A serine near the start of a helix, with its hydroxyl and the neighboring backbone open to hydrogen bonding, sits in the middle of this site. The target is a winged helix-turn-helix domain-containing protein from Oscillospiraceae, and the binder is a helical minibinder of 69 residues. All structures and outcomes here are computed, so each statement about binding is a model's prediction and has not been measured.

Target sequence: MNERETQKKIILEHLTAGEKLTPADAFRLTGSTRLSARIYDLRRDGYVINTEMITVRNRFGRTATVAQYSMEANSIEQVQ

Starting binder: DNLEKAVEAYEEADEGDEIAGDTVLAQMQWYAERGELSKIDPDVISKALSVAKRMDEDQYKALKDRVDQ

Modelled complex:
């Protein structure tokens, strides 16, 4: 199994467990900075993954908008 | 709007900042899913497509097709 497939599996496992993932979460889980690419791959495989834009704030008051990905509970059931 | 900020963040970062680039791609996909790419400044779209091409060719091709429609 190649690295791209391994990253997909890890991300899918966490999403199916009900976790919501940001790029920072994916980097901690997989070492990859390309969460959008793995989500793109998963969507092409037929998974229904929601994207929500959220605002995050660092301890210095700066804000950034990042994507947060999730799977709905019924989507998890139907895929597995 | 959020896409313009993501592009600006990418342009201000050191060349090849992958987190900033990933954010541009995520924003582009988000607007594409909502059918709202046509509402965004064409100059911003052009810059974002350049980022997408550097970051992920597969996403770039799909996004380019959406923009060209």
């Amino acid at each position: 199994m190649n690295e791209r497939e391994t990253q997909k599996k890890i991300i899918l496992e966490h999403l199916t467990a009900g976790e919501k993932l940001t790029p920072a979460d994916a980097f901690r889980l997989t070492g990859s900075t390309r969460l959008s690419a793995r989500i793109y791959d998963l969507r092409r495989d037929g998974y229904v993954i929601n994207t929500e834009m959220i605002t995050v704030r660092n301890r210095f008051g700066r804000t950034a908008t990042v994507a947060q990905y999730s799977m709905e509970a019924n989507s998890i059931e139907q895929v597995q | 709007d959020n896409l313009e900020k993501a592009v600006e963040a990418y342009e201000e970062a050191d060349e090849g900042d992958e987190i900033a680039g990933d954010t541009v791609l995520a924003q582009m996909q988000w607007y594409a899913e909502r059918g709202e790419l046509s509402k965004i400044d064409p100059d911003v779209i052009s810059k974002a497509l350049s980022v997408a091409k550097r970051m992920d060719e597969d996403q770039y091709k799909a996004l380019k097709d959406r923009v060209d429609q």

That serine is the target's S36. At the start, the binder's second helix runs from the target loop holding T33 and R34, past S36, to the strand residues T51 and M53, while its fourth helix lies against the target's Y40. Each mutant makes one edit to the current lead, initially the starting binder, and is compared with it.

The first mutant changes A to V at position 26, and predicted binding is weaker. The original alanine, in the second helix, only grazes the target's S36, M53, A67 and Y69, whereas valine packs against A67 and Y69. More contact need not mean a better fit: a side chain that branches next to the backbone may crowd this spot, and it also suits a helix less well. Alanine stays.

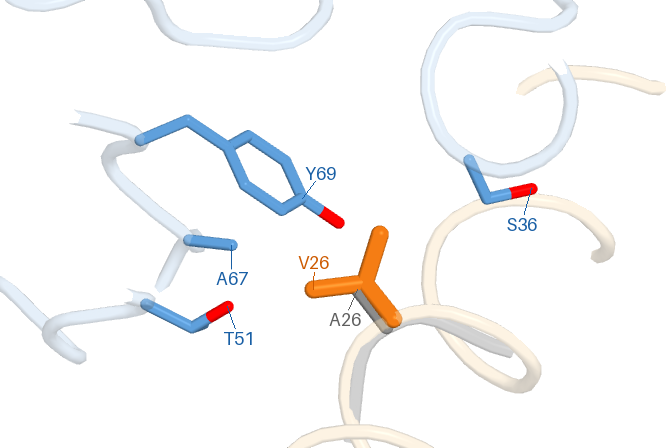
A to V at position 26 beside target S36, T51, A67 and Y69, with the old side chain in gray, the new one in orange and the target's residues in blue. These views use one predicted model apiece and draw its polar contacts as dashes; only those that persist from model to model count as bonds in the text.

Changing E to D at position 33 is predicted to boost binding. The glutamate, further along the second helix, forms a salt bridge with the target's R43. The shorter aspartate holds no steady contact with the target, and the binder's A62 also stops packing on target Y40. These losses do not explain the gain, though they suggest that the salt bridge is dispensable. This mutant becomes the current lead.

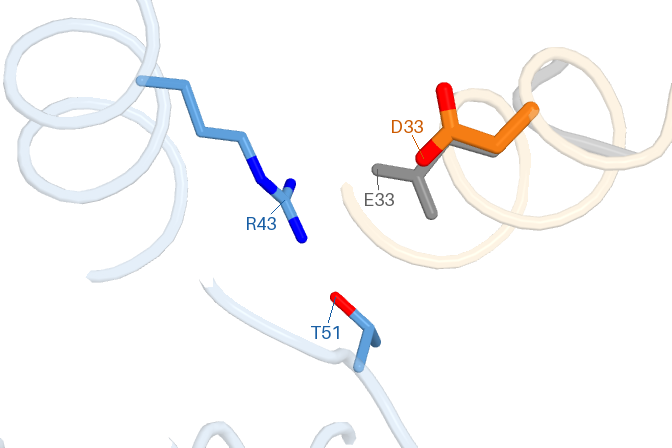
E to D at position 33, with target R43 and T51.

With L to H at position 25, the design ranks far worse. The leucine, also in the second helix, only brushes the target's S36, yet with histidine the model cannot place the binder reliably. Leucine may support the binder's own helical packing, which a polar ring could disturb. The edit is dropped.

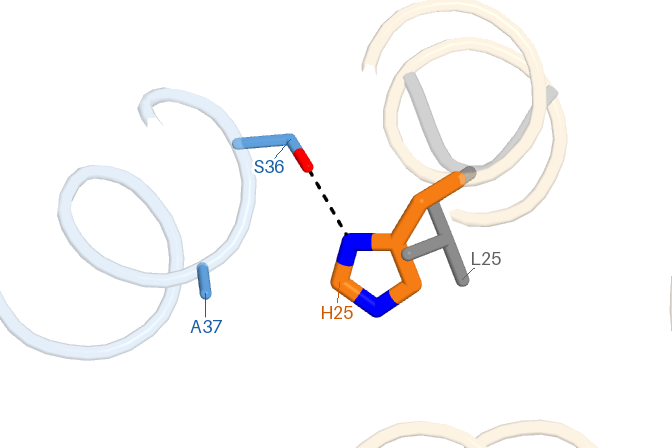
L to H at position 25, with target S36 and A37.

K to R at position 5 leaves predicted binding about the same. Neither side chain makes a lasting contact with the target from this spot in the first helix, and both are positive, so the interface has little to respond to. Lysine remains.

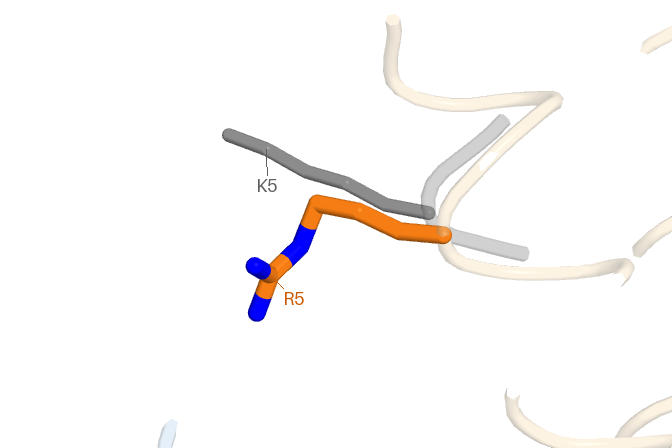
K to R at position 5, with no target residue close enough to draw.

D to N at position 22 is predicted to destabilize the complex severely. From the second helix, the aspartate packs on the target's R34, L35 and S36, and hydrogen bonds to the backbone of L35 and S36 and to the serine itself. Asparagine yields no trustworthy pose. It has nearly the same shape, but lacks the charge and trades an acceptor oxygen for a donor group. The likely lesson is that the exposed backbone NH groups at the start of this target helix favor a carboxylate. Aspartate is kept.

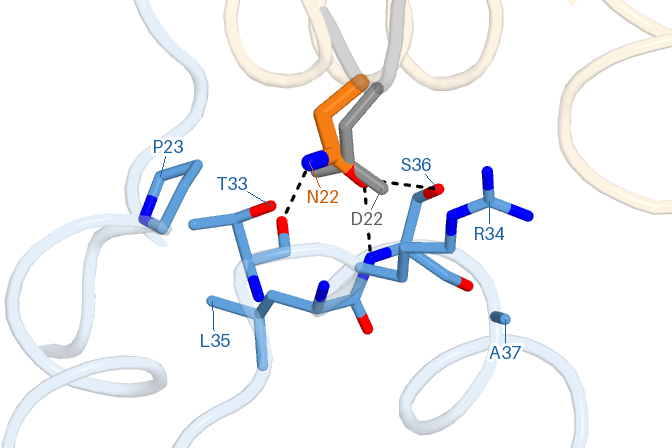
D to N at position 22, with target T33, R34, L35 and S36 among the residues drawn.

The mutant with E to D at position 18 ranks about level with the current lead. The glutamate, early in the second helix, packs on and hydrogen bonds to the target's T33 and forms a salt bridge with R34. Aspartate retains only the packing on T33. The polar bonds appear to add little, perhaps because water competes for them. The edit is not carried forward.

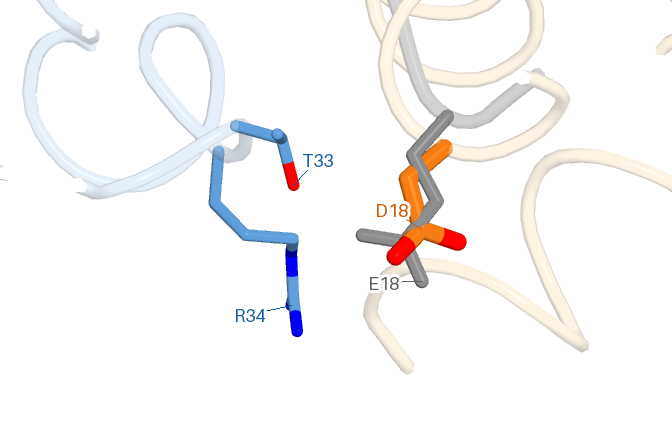
E to D at position 18, with target T33 and R34.

E to Q at position 18 also makes little difference in silico. Glutamine keeps the length of glutamate without its charge, and it too packs on the target's T33 while losing the hydrogen bond and the salt bridge to R34. That packing is the one contact common to all the residues tried here. The current lead keeps glutamate.

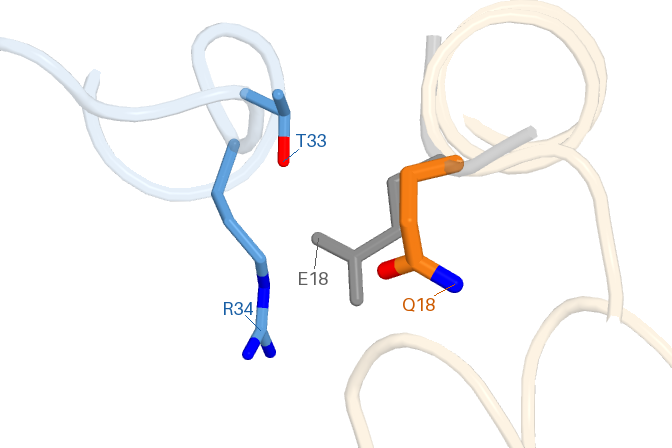
E to Q at position 18, with target T33 and R34.

Q to N at position 59 is predicted to diminish binding. The glutamine reaches from the fourth helix to hydrogen bond with the target's S36 and pack on S36 and Y40. Asparagine, one carbon shorter, keeps only the Y40 contact, and new packing of the binder's D56 on target A37 does not make up the difference. The amide probably needs the longer side chain to reach the serine, so glutamine stays.

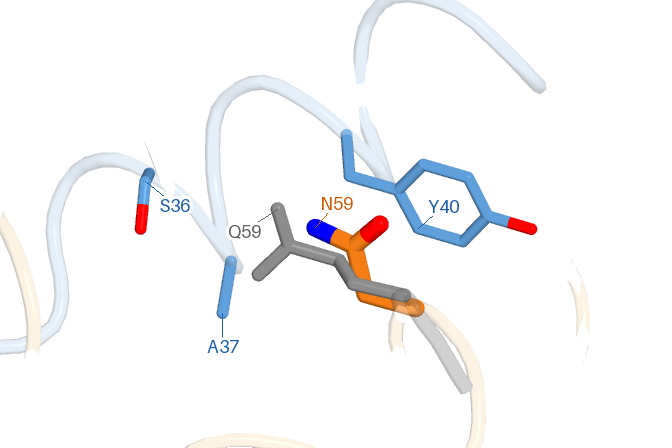
Q to N at position 59, with target S36, A37 and Y40.

After A to F at position 62, the ranking is essentially unchanged. The alanine, in the fourth helix, is only in glancing contact with the target's Y40, and phenylalanine packs against it. Two aromatic rings can pair well, but here the added contact brings no predicted benefit, and the edit is set aside.

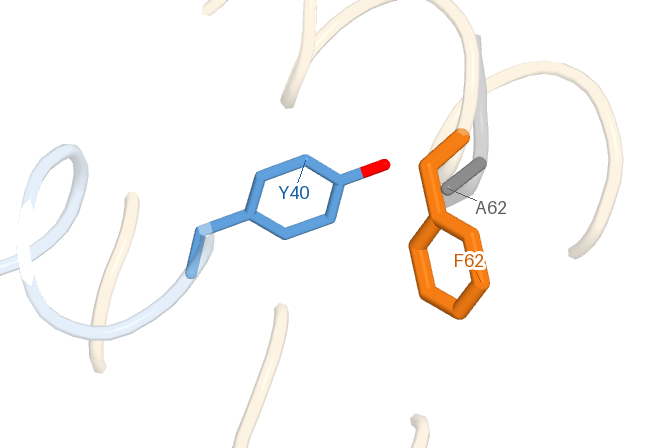
A to F at position 62, with target Y40.

With D to K at position 22, predicted binding is far weaker. The aspartate's hydrogen bonds to the target's L35 and S36 give way to a complex the model cannot settle on. Lysine cannot accept those bonds, and it brings a positive charge next to the target's R34 and the positive end of a helix. As with asparagine, loss of the carboxylate is a plausible cause, and the edit is discarded.

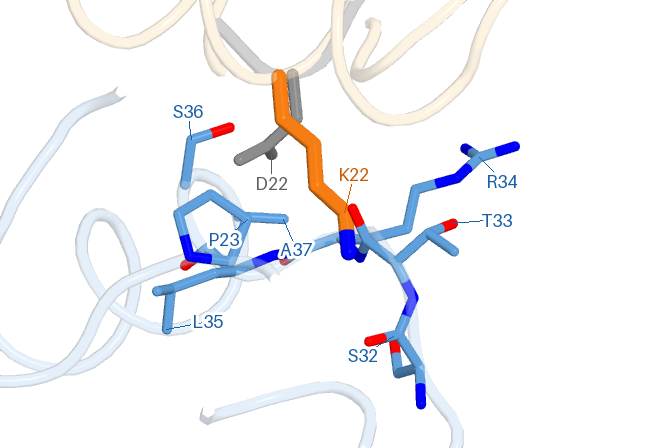
D to K at position 22, laid onto the current lead's pose, with target R34, L35, S36 and their neighbors.

D to Y at position 56 underperforms by a wide margin in silico. The aspartate lies in the binder loop leading into the fourth helix and makes only faint contact with the target's A37. With tyrosine, no reliable pose emerges. So light a contact does not explain the result, but the ring may be too bulky, or the aspartate may help shape the loop and cap the binder's helix. D56 is retained.

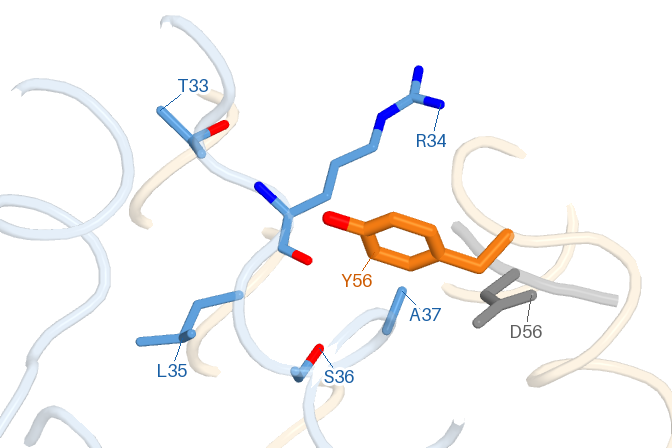
D to Y at position 56, with target residues T33 through A37.

A to Y at position 26 ranks far below the current lead. Alanine sits lightly against the target's S36, A67 and Y69, while tyrosine leaves the binder's placement uncertain. Taken with valine, this suggests that there is little spare room where the second helix crosses the target's strands. Alanine again stays.

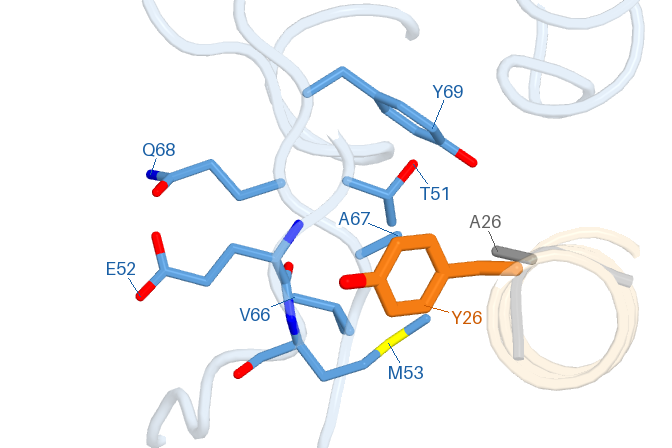
A to Y at position 26, laid onto the current lead's pose, with target T51, M53, A67, Y69 and their neighbors.

For I to F at position 19, predicted binding is stronger. The isoleucine, in the second helix, packs on the target's P23 and T33. Phenylalanine keeps both contacts and extends to the target's F27. Proline and phenylalanine offer good nonpolar surfaces for an aromatic ring, so fuller coverage of this patch probably accounts for the gain. The mutant becomes the current lead, carrying F19 along with D33.

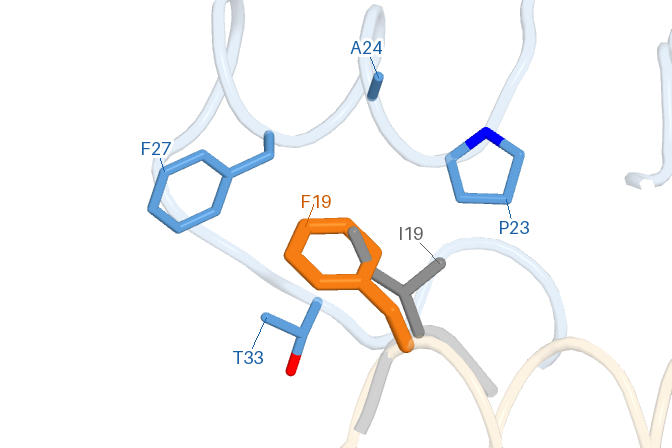
I to F at position 19, with target P23, A24, F27 and T33.

S to E at position 46 has no appreciable effect on predicted binding. This third-helix position has no steady contact with the target as either serine or glutamate, so the added charge seems to find no partner there. Serine is left in place.

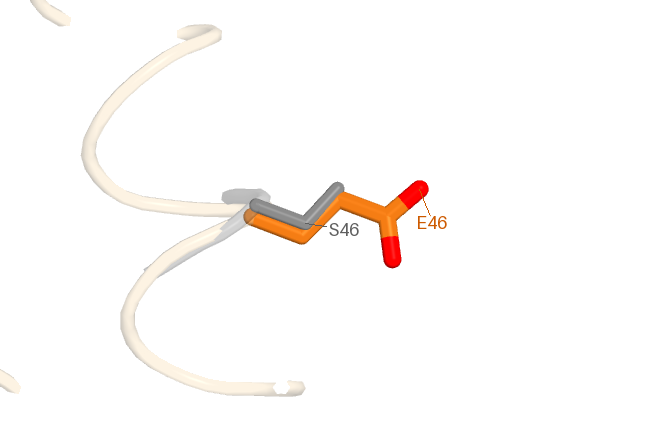
S to E at position 46, with no target residue near enough to draw.

The mutant with A to F at position 26 ranks worse. Where alanine just skims the target's S36, A67 and Y69, phenylalanine packs on T51, M53, V66 and A67, and the binder's A62 regains its packing on target Y40. Even so, it joins valine and tyrosine in falling behind alanine. Making room for a larger side chain may cost more than the new contacts return, and the edit is not kept.

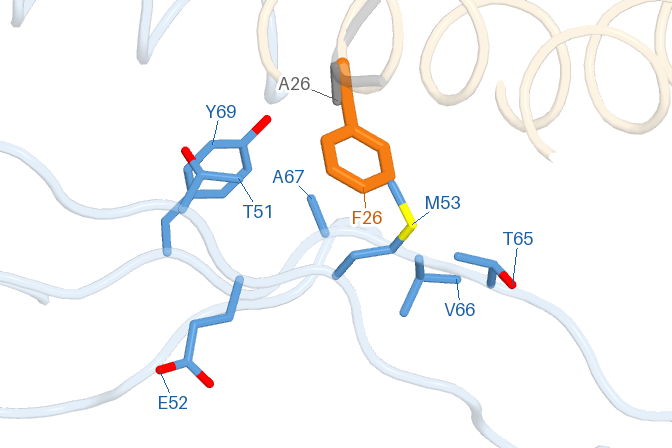
A to F at position 26, with target T51, M53, V66, A67 and their neighbors.

D to W at position 22 is predicted to diminish binding sharply. The aspartate fits against the target's R34 and S36 and bonds to the L35 and S36 backbone, whereas tryptophan gives no dependable pose. Its large ring system cannot stand in as an acceptor and probably does not fit. The current lead is unchanged.

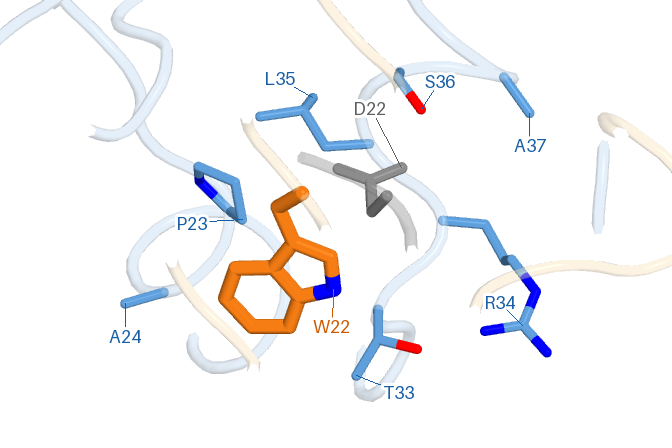
D to W at position 22, with target P23, R34, L35, S36 and their neighbors.

D to E at position 22 ranks far worse. Glutamate packs on the target's P23, R34, L35 and S36 and still hydrogen bonds to S36 and its backbone, but the bond to the L35 backbone is gone. Elsewhere, the binder's F19, Q59 and A62 pick up packing on target A24, A37 and Y40, respectively, while binder E18 loses its salt bridge to R34. Charge alone is evidently not enough. All the substitutions here fit the inference that the site needs a carboxylate at exactly the reach of aspartate, which stays.

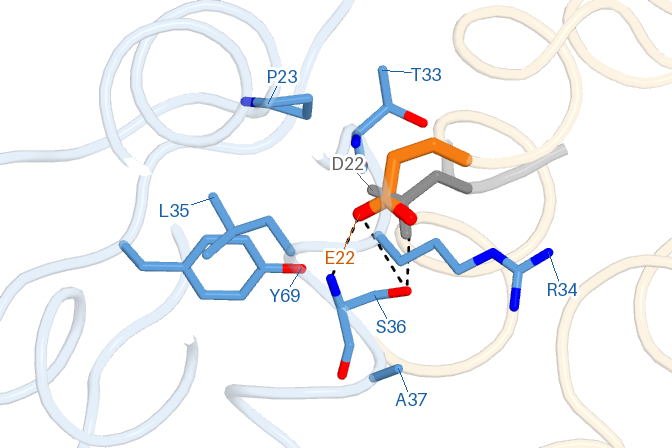
D to E at position 22, with target P23, R34, L35 and S36 among the residues drawn.

K to R at position 5, now made on the current lead containing F19, again ranks about the same. Lysine has no steady target contact, and arginine merely grazes the target's T63. That touch appears too slight to matter, and lysine is kept.

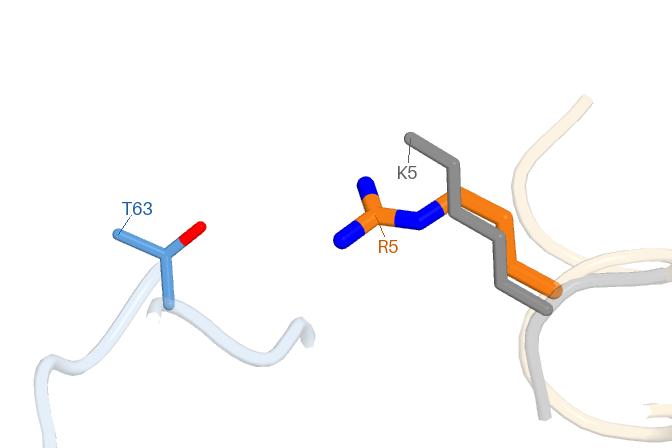
K to R at position 5, with target T63.

T to N at position 23 outperforms the current lead in silico. The threonine, in the second helix, scarcely meets the target's T65. Asparagine hydrogen bonds to the backbone of T65, and the binder's Q27, one helical turn away, gains a hydrogen bond to that backbone too. An exposed strand edge offers backbone groups that side-chain amides can pair with, which probably explains the improvement. The edit is carried forward.

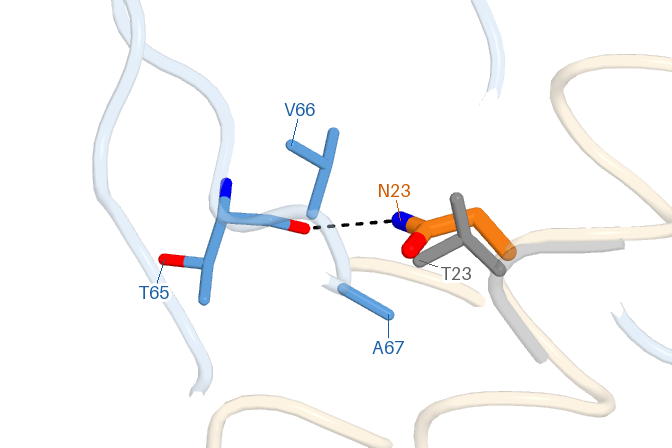
T to N at position 23, with target T65, V66 and A67.

The best design overall combines E to D at position 33, I to F at position 19 and T to N at position 23. It ranks far better than the starting binder, and its interface is predicted with confidence.

Final binder: DNLEKAVEAYEEADEGDEFAGDNVLAQMQWYADRGELSKIDPDVISKALSVAKRMDEDQYKALKDRVDQ

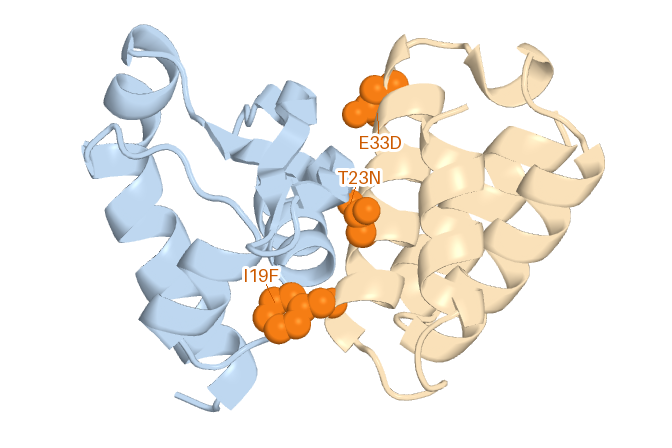
The whole final complex, with the target in pale blue, the binder in pale orange and the side chains that differ from the start as orange spheres.

Against this target, the predictions favor an interface centered on S36. The binder should offer an aspartate at position 22 to the backbone of target L35 and S36, and a glutamine at 59, long enough to reach the serine. On one side, an aromatic ring at binder position 19 covers the target's P23, F27 and T33. On the other, asparagine at 23 and glutamine at 27 engage the backbone of target T65. The modelled interface also has binder W30 on target T51 and M53, M55 bonding to R34 through the backbone, D58 on Y40 and N2 on T65, though no mutant tests these residues.

The predictions argue against replacing the binder's D22, even with a close relative, enlarging A26, shortening Q59, or putting histidine at 25 or tyrosine at 56. They show little return from the substitutions at binder positions 5, 46 and 62, and no need for salt bridges to the target's R34 or R43: position 18 tolerates aspartate or glutamine, and position 33 ranks better as an aspartate with no steady target contact.